The target was a SWIM-type domain-containing protein from Archaea: MNTDLSRMEKENPELFQEAYEAVKAKRVKKYVFKPGDRVRWVVVGKTRDYLVLPEAGYCSCEDFFFRVMSHEKPLCYHLLAVKIAQMTEMYTVIEETMDWHEKLMNEWVFYERA

The starting binder was this nanobody, numbered sequentially along its chain: EVQLVESGGGLVQPGGSLRLSCAASGFTDSYFEDSWVRQAPGKGLEWIGRIGSGGSTGYNPSLESLVTISRDNSKNTLYLQMNSLRAEDTATYYCARLDFVEVGNYLSPKLYWGQGTTVTVSS

Modelled complex:
Amino acid sequence: MNTDLSRMEKENPELFQEAYEAVKAKRVKKYVFKPGDRVRWVVVGKTRDYLVLPEAGYCSCEDFFFRVMSHEKPLCYHLLAVKIAQMTEMYTVIEETMDWHEKLMNEWVFYERA
Amino acid sequence: EVQLVESGGGLVQPGGSLRLSCAASGFTDSYFEDSWVRQAPGKGLEWIGRIGSGGSTGYNPSLESLVTISRDNSKNTLYLQMNSLRAEDTATYYCARLDFVEVGNYLSPKLYWGQGTTVTVSS
Repeated sequence: MNTDLSRMEKENPELFQEAYEAVKAKRVKKYVFKPGDRVRWVVVGKTRDYLVLPEAGYCSCEDFFFRVMSHEKPLCYHLLAVKIAQMTEMYTVIEETMDWHEKLMNEWVFYERA
Repeated sequence: EVQLVESGGGLVQPGGSLRLSCAASGFTDSYFEDSWVRQAPGKGLEWIGRIGSGGSTGYNPSLESLVTISRDNSKNTLYLQMNSLRAEDTATYYCARLDFVEVGNYLSPKLYWGQGTTVTVSS
């Protein structure tokens, strides 16, 4: 068990439940790009996937800048899901080559899916 | 080094249109997200919208029908098109870039601001 998990659940019970369901559904991916071992955390969604930068509190699902400027907490279930997955090690590791990095980054951040 | 410079502000009559520009220079990262933000006199900052390096846009819902954000990659320039301007649109308009910088094996976002350009909507 983890004191941080309990705190997260108490702070936002409904958001925590949604995040935990995403983790249990194996929707959290740790991409590792070769060479160089670049790591990108991704949450798989229904229509697109989302880049998450957990240390910065960033998720591509939200208008991050808008929330910061409006003084709202940048809190979505994707961000919480990555944090839970990291703490519980409940994620899928995906290895890719750098040939795919630009295309995937655009899809994750900028929604340029064909 | 890195710089964002807004231009195109000025005096415009109610009902008019205006296009603001933001020239970006010195940036070397491939992934970034540009935003327009405004601050009316005596008010707080109001986010207008964003455009990613890949072209996708997102808008403040309260402003979405009034503005269009675009970017010309060949000129490294961000645009804000504003139509049917009203006195309440009087503000200083800033562009900002959220730049995705590699730190070790991870990405870290870094925020840069321009100096602003002033738009006055008045008869």

All structures and effects on binding described here were predicted by computation, and none was measured experimentally.

The first mutant was Tyr31Phe + Arg50Asn + Asn105Pro + Leu107Phe. In the binder, Tyr31 lay on a target helix, Arg50 paired with target Asp63, Asn105 hydrogen-bonded to target Asp37, Val39 and Arg40, and Leu107 sat against target Arg40, Leu53 and Met105. Predicted affinity was lower than for the starting design. Both phenylalanines kept their predecessors' partners, so the lost bonds to target Asp63, Asp37 and Val39 were the more visible costs.

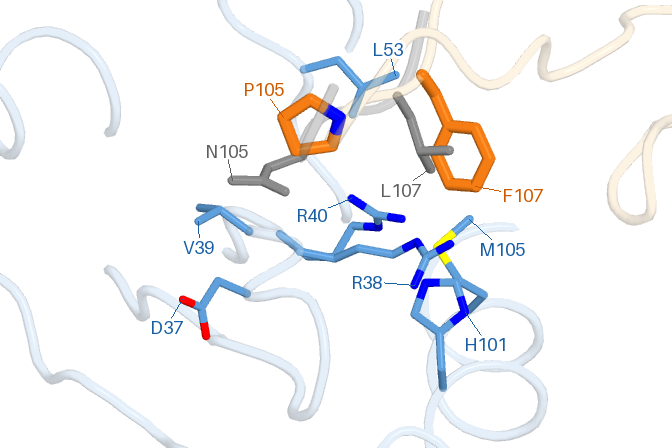
Leu107Phe and Asn105Pro near target Asp37, Val39, Arg40, Leu53 and Met105, with old side chains gray, new ones orange and target residues blue. Throughout, dashed lines are the polar contacts of just the one model drawn; the text goes by what most predictions agree on, which may be fewer bonds.

Phe32His + Tyr59Phe + Leu107Asn changed that same CDR3 leucine, a phenylalanine grazing target Phe110 and a tyrosine with no stable partner. It ranked far worse than the start. The binder could no longer be placed reliably, perhaps because a small polar amide replaced leucine poorly on a largely hydrophobic patch.

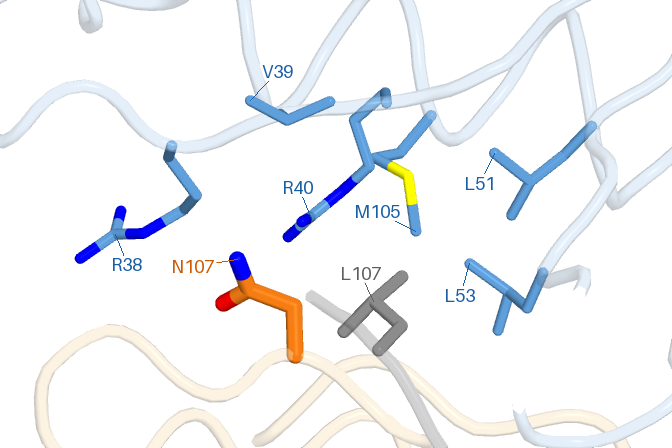
Leu107Asn with target Arg40, Leu51, Leu53 and Met105.

Phe32Ser + Phe100Tyr + Leu107Asn revisited two of those positions and added binder Phe100, which rested on target Leu53, Tyr58 and Val109. Predicted affinity was much lower, again without a dependable binding mode. The shared Leu107Asn was the natural suspect, although both mutants also replaced binder Phe32.

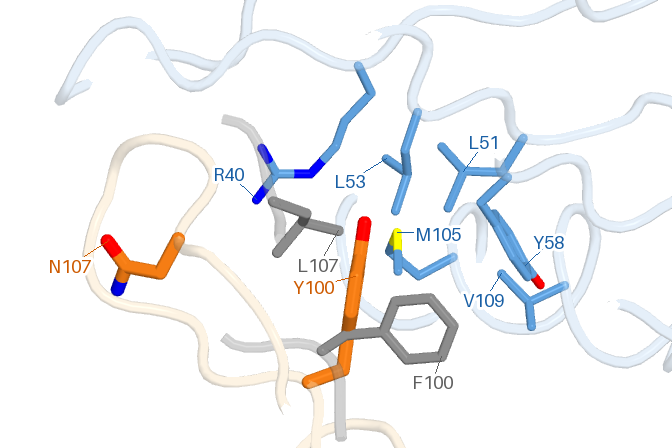
Phe100Tyr and Leu107Asn laid onto the earlier design's pose, with target Arg40, Leu53, Tyr58 and Met105.

Asn105Pro + Pro109Val altered the CDR3 asparagine bonded to the target's Asp37 to Arg40 strand and a proline lying on target Leu53 and Ala56. The pair ranked better and became the best design so far. Pro105 retained the backbone bonds to target Val39 and Arg40, and the new valine met target Tyr58, although binder Glu102 lost its salt bridge to target Arg40. Proline may have stiffened the loop usefully, or valine may have packed better.

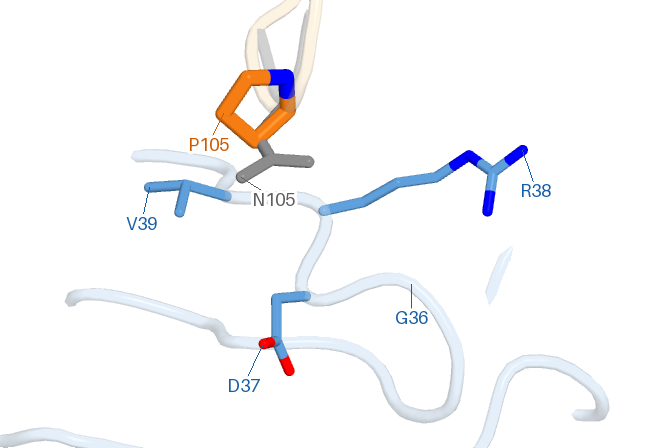
Asn105Pro beside target Gly36, Asp37, Arg38 and Val39.

On that background, Arg50Ile + Ser53Ile replaced two CDR2 residues that now only brushed target Glu62 and Phe110, respectively. The mutations were predicted to be tolerated, without gain, and were not kept. Ile50 reached target Tyr111, Ile53 reached target Val109, and binder Tyr31 hydrogen-bonded to target His101. The contacts did not explain why these additions brought no benefit.

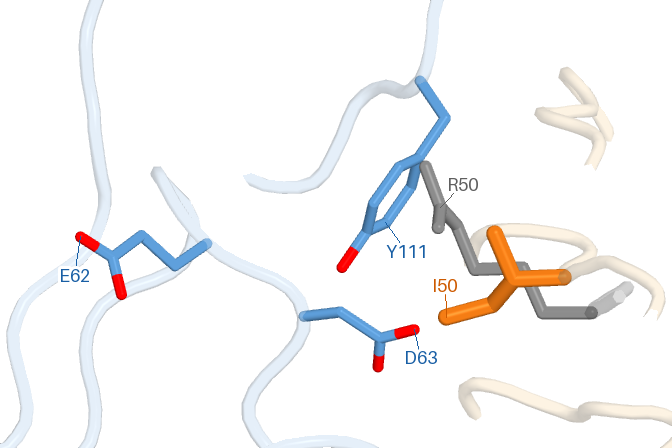
Arg50Ile with target Glu62, Asp63 and Tyr111.

Phe32Tyr + Pro105Gly + Ser108Asn exchanged the strand-binding proline and two peripheral residues, Phe32 near target Phe110 and Ser108 near target Leu53 and Ala56. This was predicted to diminish binding. Gly105 held the bond to target Val39 but lost that to target Arg40, which regained its salt bridge with binder Glu102. The other two positions remained marginal, so a more flexible loop was a plausible cause.

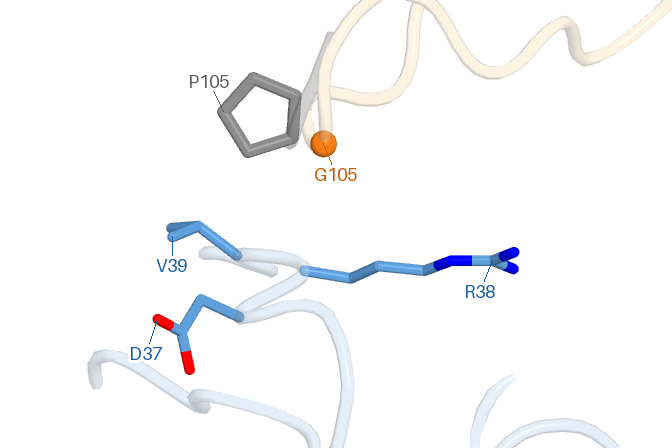
Pro105Gly beside target Asp37, Arg38 and Val39.

In Arg50Ile + Leu107Gln + Val109Met, the outgoing arginine skimmed target Glu62, the leucine occupied its usual patch, and the valine leaned on target Tyr58. The mutant ranked far worse. The binder shifted, with Ile50 on target Phe65 and Met109 on target Leu53, while Gln107 made only faint contacts and Pro105 lost its bond to target Arg40. A polar residue at binder position 107 again seemed to loosen CDR3.

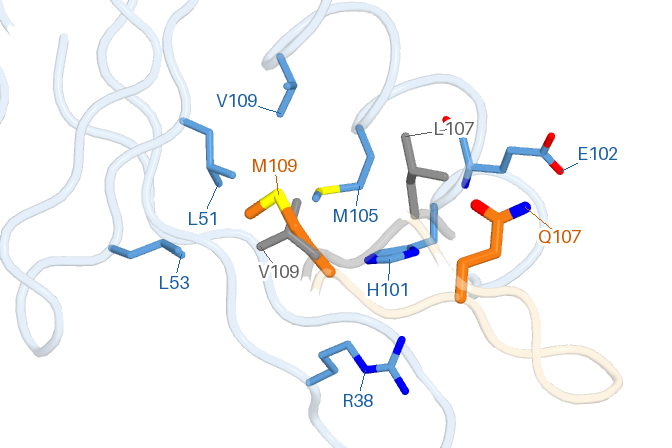
Leu107Gln and Val109Met near target Arg38, Leu53 and Met105, with the old binder laid onto the new pose.

Arg50Ile + Ser53Ile + Ser56Gly combined the two lightly engaged CDR2 positions with a serine that lay against target Glu112. Predicted affinity was higher, making this the best design so far. In a shifted pose, Ile50 nestled among target Phe65, Phe66 and Tyr111, while Ile53 met target Met105, Asn106 and Val109, with a backbone bond to the last. Binder Tyr31 and Glu33 gained hydrogen bonds to target His101 and Tyr58. Since the isoleucines alone had been neutral, Ser56Gly made the difference in this setting, probably by giving the loop room or freedom to seat them.

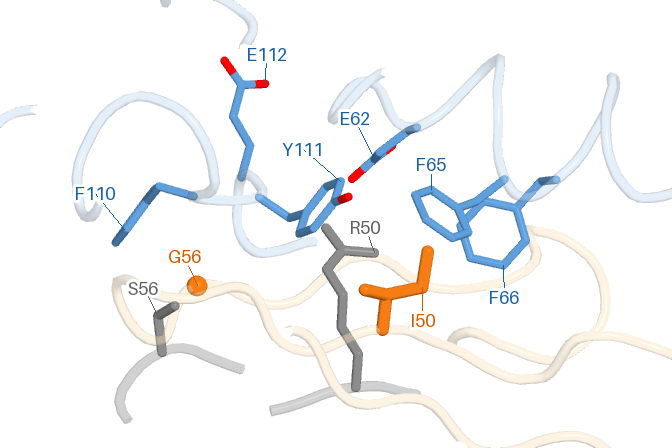
Arg50Ile and Ser56Gly with target Phe65, Phe66, Phe110, Tyr111 and Glu112.

Gly56Met + Gly58Leu put side chains on two CDR2 glycines, both in glancing contact with target Tyr111 and nearby residues. The pair was predicted to be severely damaging. Met56 and Leu58 found target Phe110 and Tyr111, but the binder moved and its Tyr31 came off target His101 and Met105. Added bulk in CDR2 apparently levered CDR1 away from the helix.

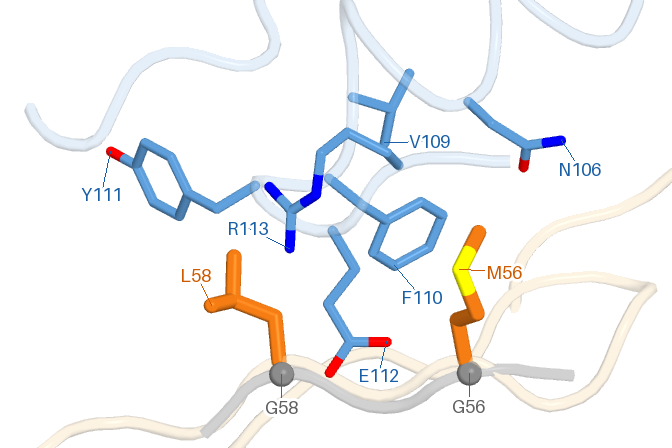
Gly58Leu and Gly56Met near target Phe110, Tyr111 and Glu112, with the old binder laid onto the new pose.

Ile50Arg + Ile53Ser + Pro105Asn restored three starting residues at positions then engaging the target's Phe65, Phe66 and Tyr111 cluster, its Met105 to Val109 stretch and its Val39 strand. It ranked worse. Arg50 retained only target Tyr111, Ser53 scarcely reached the target, and Asn105 touched target Asp37 but lacked the bond to target Arg40. The pose changed and binder Glu33 left target Tyr58. Reduced hydrophobic packing by CDR2 probably contributed.

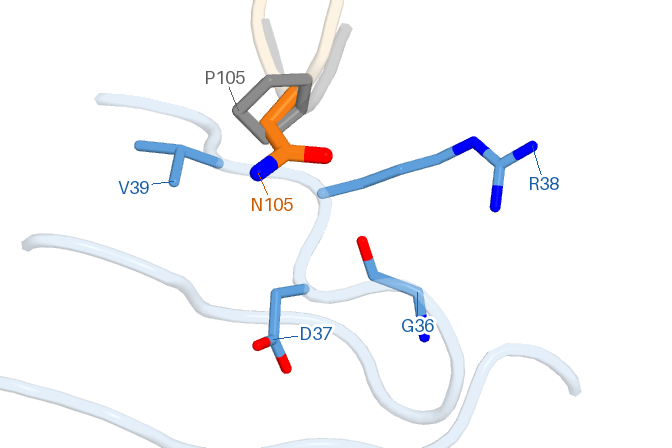
Pro105Asn alongside target Gly36 through Val39.

Next came Gly54Arg + Gly56Tyr + Leu98Ile + Tyr106Trp. The glycines hovered near target Phe110, Leu98 bridged target Tyr58 and Phe65, and Tyr106 rested on target Val39. Predicted affinity was lower. Arg54 formed a salt bridge with target Glu102 and Tyr56 met target Phe110 and Glu112, but Ile98 lost target Tyr58, Trp106 made little contact, and binder Tyr31 lost its hydrogen bond. The new interactions seemingly did not repay the disturbance to existing ones.

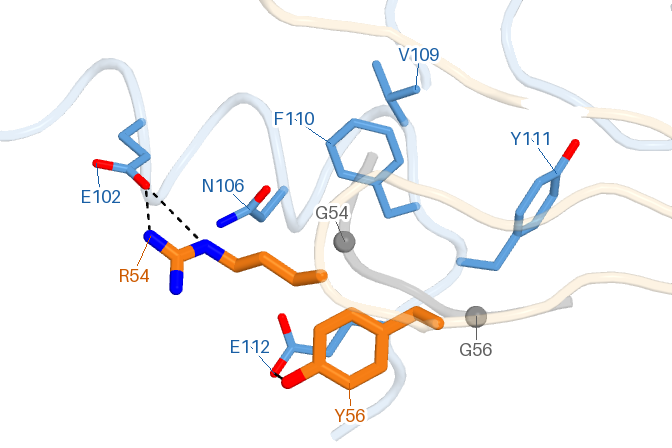
Gly56Tyr and Gly54Arg with target Glu102, Asn106, Phe110 and Glu112.

Tyr31Arg + Ile53Thr + Pro105Asn + Ser108Gly replaced the tyrosine bonded to target His101, the isoleucine on target Val109, the strand-binding proline and a serine grazing target Leu53 and Ala56. The ranking was essentially unchanged, and the best design so far stood. Arg31 lay on target Met105 and bonded to target Asn106, while Thr53 made little contact. New backbone bonds from binder Trp47 and Gly56 to target Ser70 and Tyr111 may have compensated. Neither Ile53 nor Pro105 thus appeared indispensable to the binder.

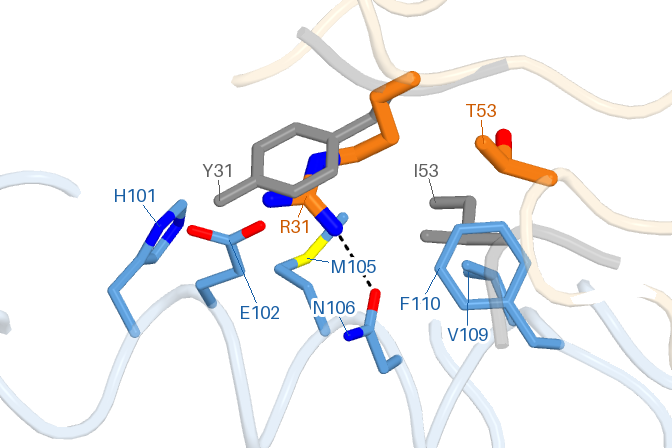
Tyr31Arg and Ile53Thr with target His101, Met105, Asn106 and Val109.

Glu33Tyr + Thr57Phe + Leu98Tyr + Leu107Gln involved all three CDRs. Glu33 had hydrogen-bonded to target Tyr58 and Tyr111, Thr57 had paired with the latter's backbone, and the leucines had covered the patches around target Phe65 and Leu53. This mutant ranked far worse. Tyr33 and Tyr98 kept much of the earlier packing, but Gln107 lost target Leu53, and binder positions 53 and 57 lost their backbone bonds. Both CDR2 and CDR3 probably suffered.

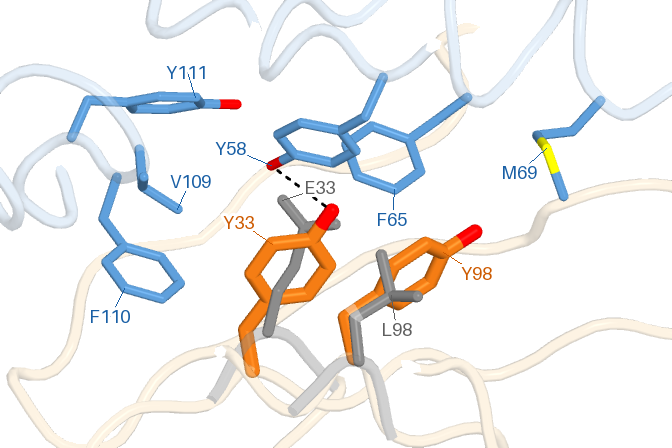
Glu33Tyr and Leu98Tyr among target Tyr58, Phe65, Val109 and Phe110.

Phe32Tyr + Ile50Arg + Ile53Ser + Ser108Asn replaced the CDR2 isoleucines seated around target Phe65 and Val109, along with two residues making little or no contact. The mutations were predicted to be damaging. Arg50 still touched target Phe65 but came close to target Arg48, and the other three new residues only skimmed the surface. Repulsion between the arginines may have added to the cost of lost hydrophobic packing.

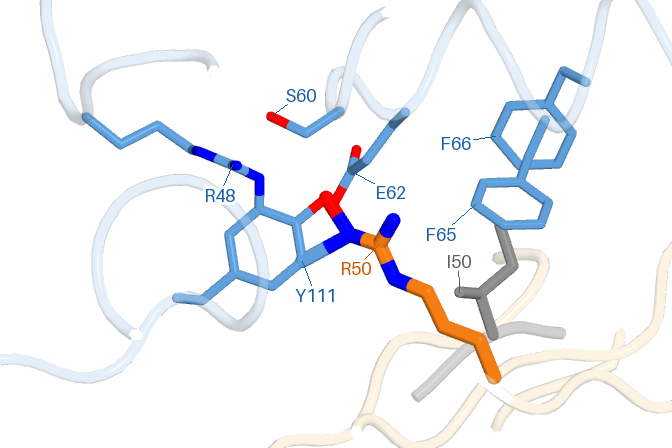
Ile50Arg with target Arg48, Glu62, Phe65, Phe66 and Tyr111.

Pro105Asp + Leu107Gln changed only CDR3, where the proline bonded to target Val39 and Arg40 and the leucine lay on target Arg40, Leu53 and Met105. The pair was predicted to diminish binding sharply. Asp105 found no lasting partner, Gln107 traded the packing for a bond to the backbone of target Val39, and binder Tyr106 left that valine. One hydrogen bond was apparently a poor exchange for buried hydrophobic surface.

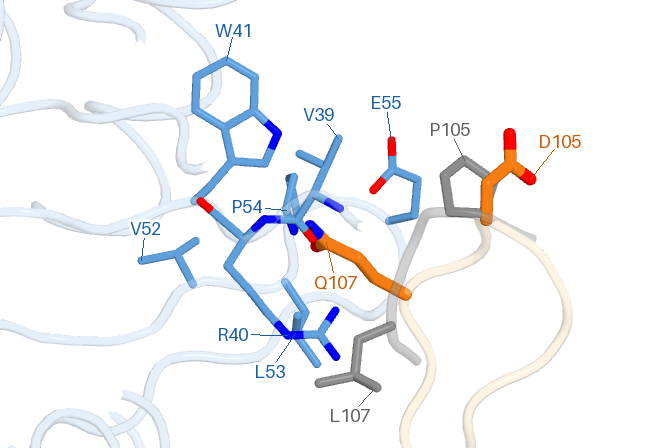
Leu107Gln and Pro105Asp with target Val39, Arg40, Trp41 and Leu53.

Ile51Val + Gly56Ala altered an isoleucine without a regular target partner and the glycine skirting target Phe110 and Tyr111. Predicted affinity stayed about level, and neither mutation was retained. Val51 remained out of contact and the new alanine just reached target Phe110, with some contacts rearranged elsewhere. Binder position 56 seemed to have room for a methyl group.

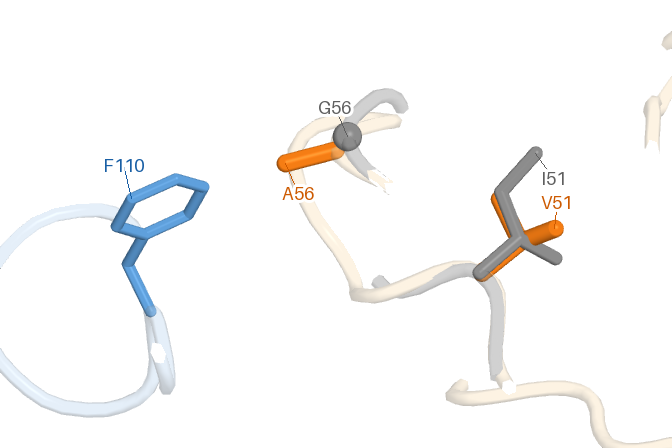
Gly56Ala and Ile51Val with target Phe110, the old binder laid onto the new pose.

In Ser30Lys + Phe32Tyr + Tyr106Asp + Ser108Thr, the two CDR1 residues had no consistent partners, Tyr106 lay on target Val39, and Ser108 brushed target Leu53 and Ala56. The combination was predicted to be advantageous and became the best design so far. Lys30 formed a salt bridge with target Glu102, and binder Val109 regained target Tyr58, while Tyr32, Asp106 and Thr108 made little or no contact. The new charge pair was the likeliest contributor, though Asp106 near target Arg40 might also have helped, and neither was tested alone.

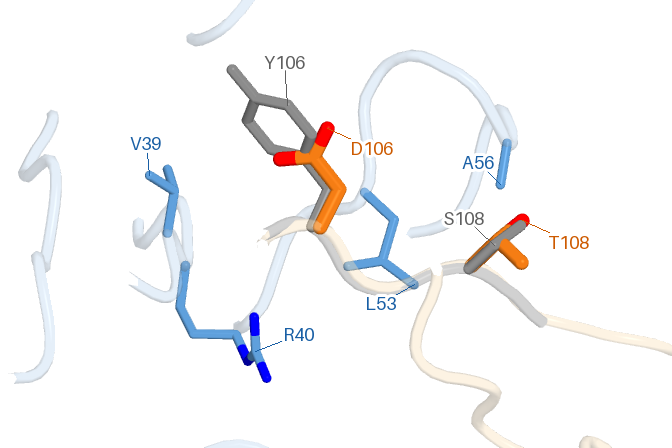
Tyr106Asp and Ser108Thr with target Val39, Arg40, Leu53 and Ala56.

Ile53Val + Gly55Leu shortened the isoleucine lying on target Met105, Asn106 and Val109 and enlarged a glycine close to target Glu112. The mutant ranked worse. Val53 contacted target Phe110 instead, Leu55 found no stable partner, and binder Ile50 lost target Phe66 and Phe110. Either the smaller side chain or the loss of a flexible glycine could have unseated CDR2.

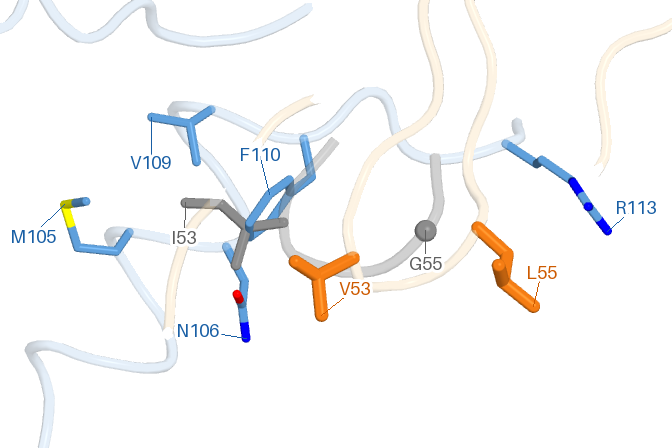
Ile53Val and Gly55Leu with target Met105, Asn106, Val109 and Phe110.

The overall best design carried Ser30Lys + Phe32Tyr + Arg50Ile + Ser53Ile + Ser56Gly + Asn105Pro + Tyr106Asp + Ser108Thr + Pro109Val. It ranked far better than the start and had a confidently predicted interface.

Its sequence was: EVQLVESGGGLVQPGGSLRLSCAASGFTDKYYEDSWVRQAPGKGLEWIGIIGIGGGTGYNPSLESLVTISRDNSKNTLYLQMNSLRAEDTATYYCARLDFVEVGPDLTVKLYWGQGTTVTVSS

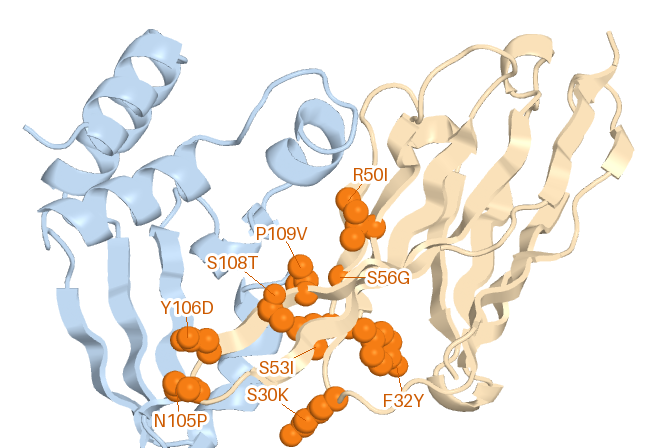
The final complex, with the target pale blue, the binder pale orange and side chains that differ from the start as orange spheres.

Against this target, the predictions favored a hydrophobic center with polar contacts around it. In CDR3, binder Leu98, Phe100, Leu107 and Val109 covered the surface around target Leu53, Tyr58, Phe65 and Met105. Binder Trp47 and Ile50 engaged target Phe65 and Phe66, and binder Ile53 lay on target Met105 and Val109, the isoleucines paying off once binder position 56 was very small. At the edges, the favored design set its Lys30 against target Glu102 and its own Glu102 against target Arg38 and Arg40. Binder Tyr31 and Glu33 hydrogen-bonded to target His101 and Tyr58, and the backbone of binder Pro105 held the target's Val39 strand.

The predictions most consistently disfavored a polar amide at binder position 107: every mutant with asparagine or glutamine there ranked far worse, though each had other mutations too. They also weighed against bulky replacements for the CDR2 glycines, and against returning binder positions 50 and 53 together to arginine and serine.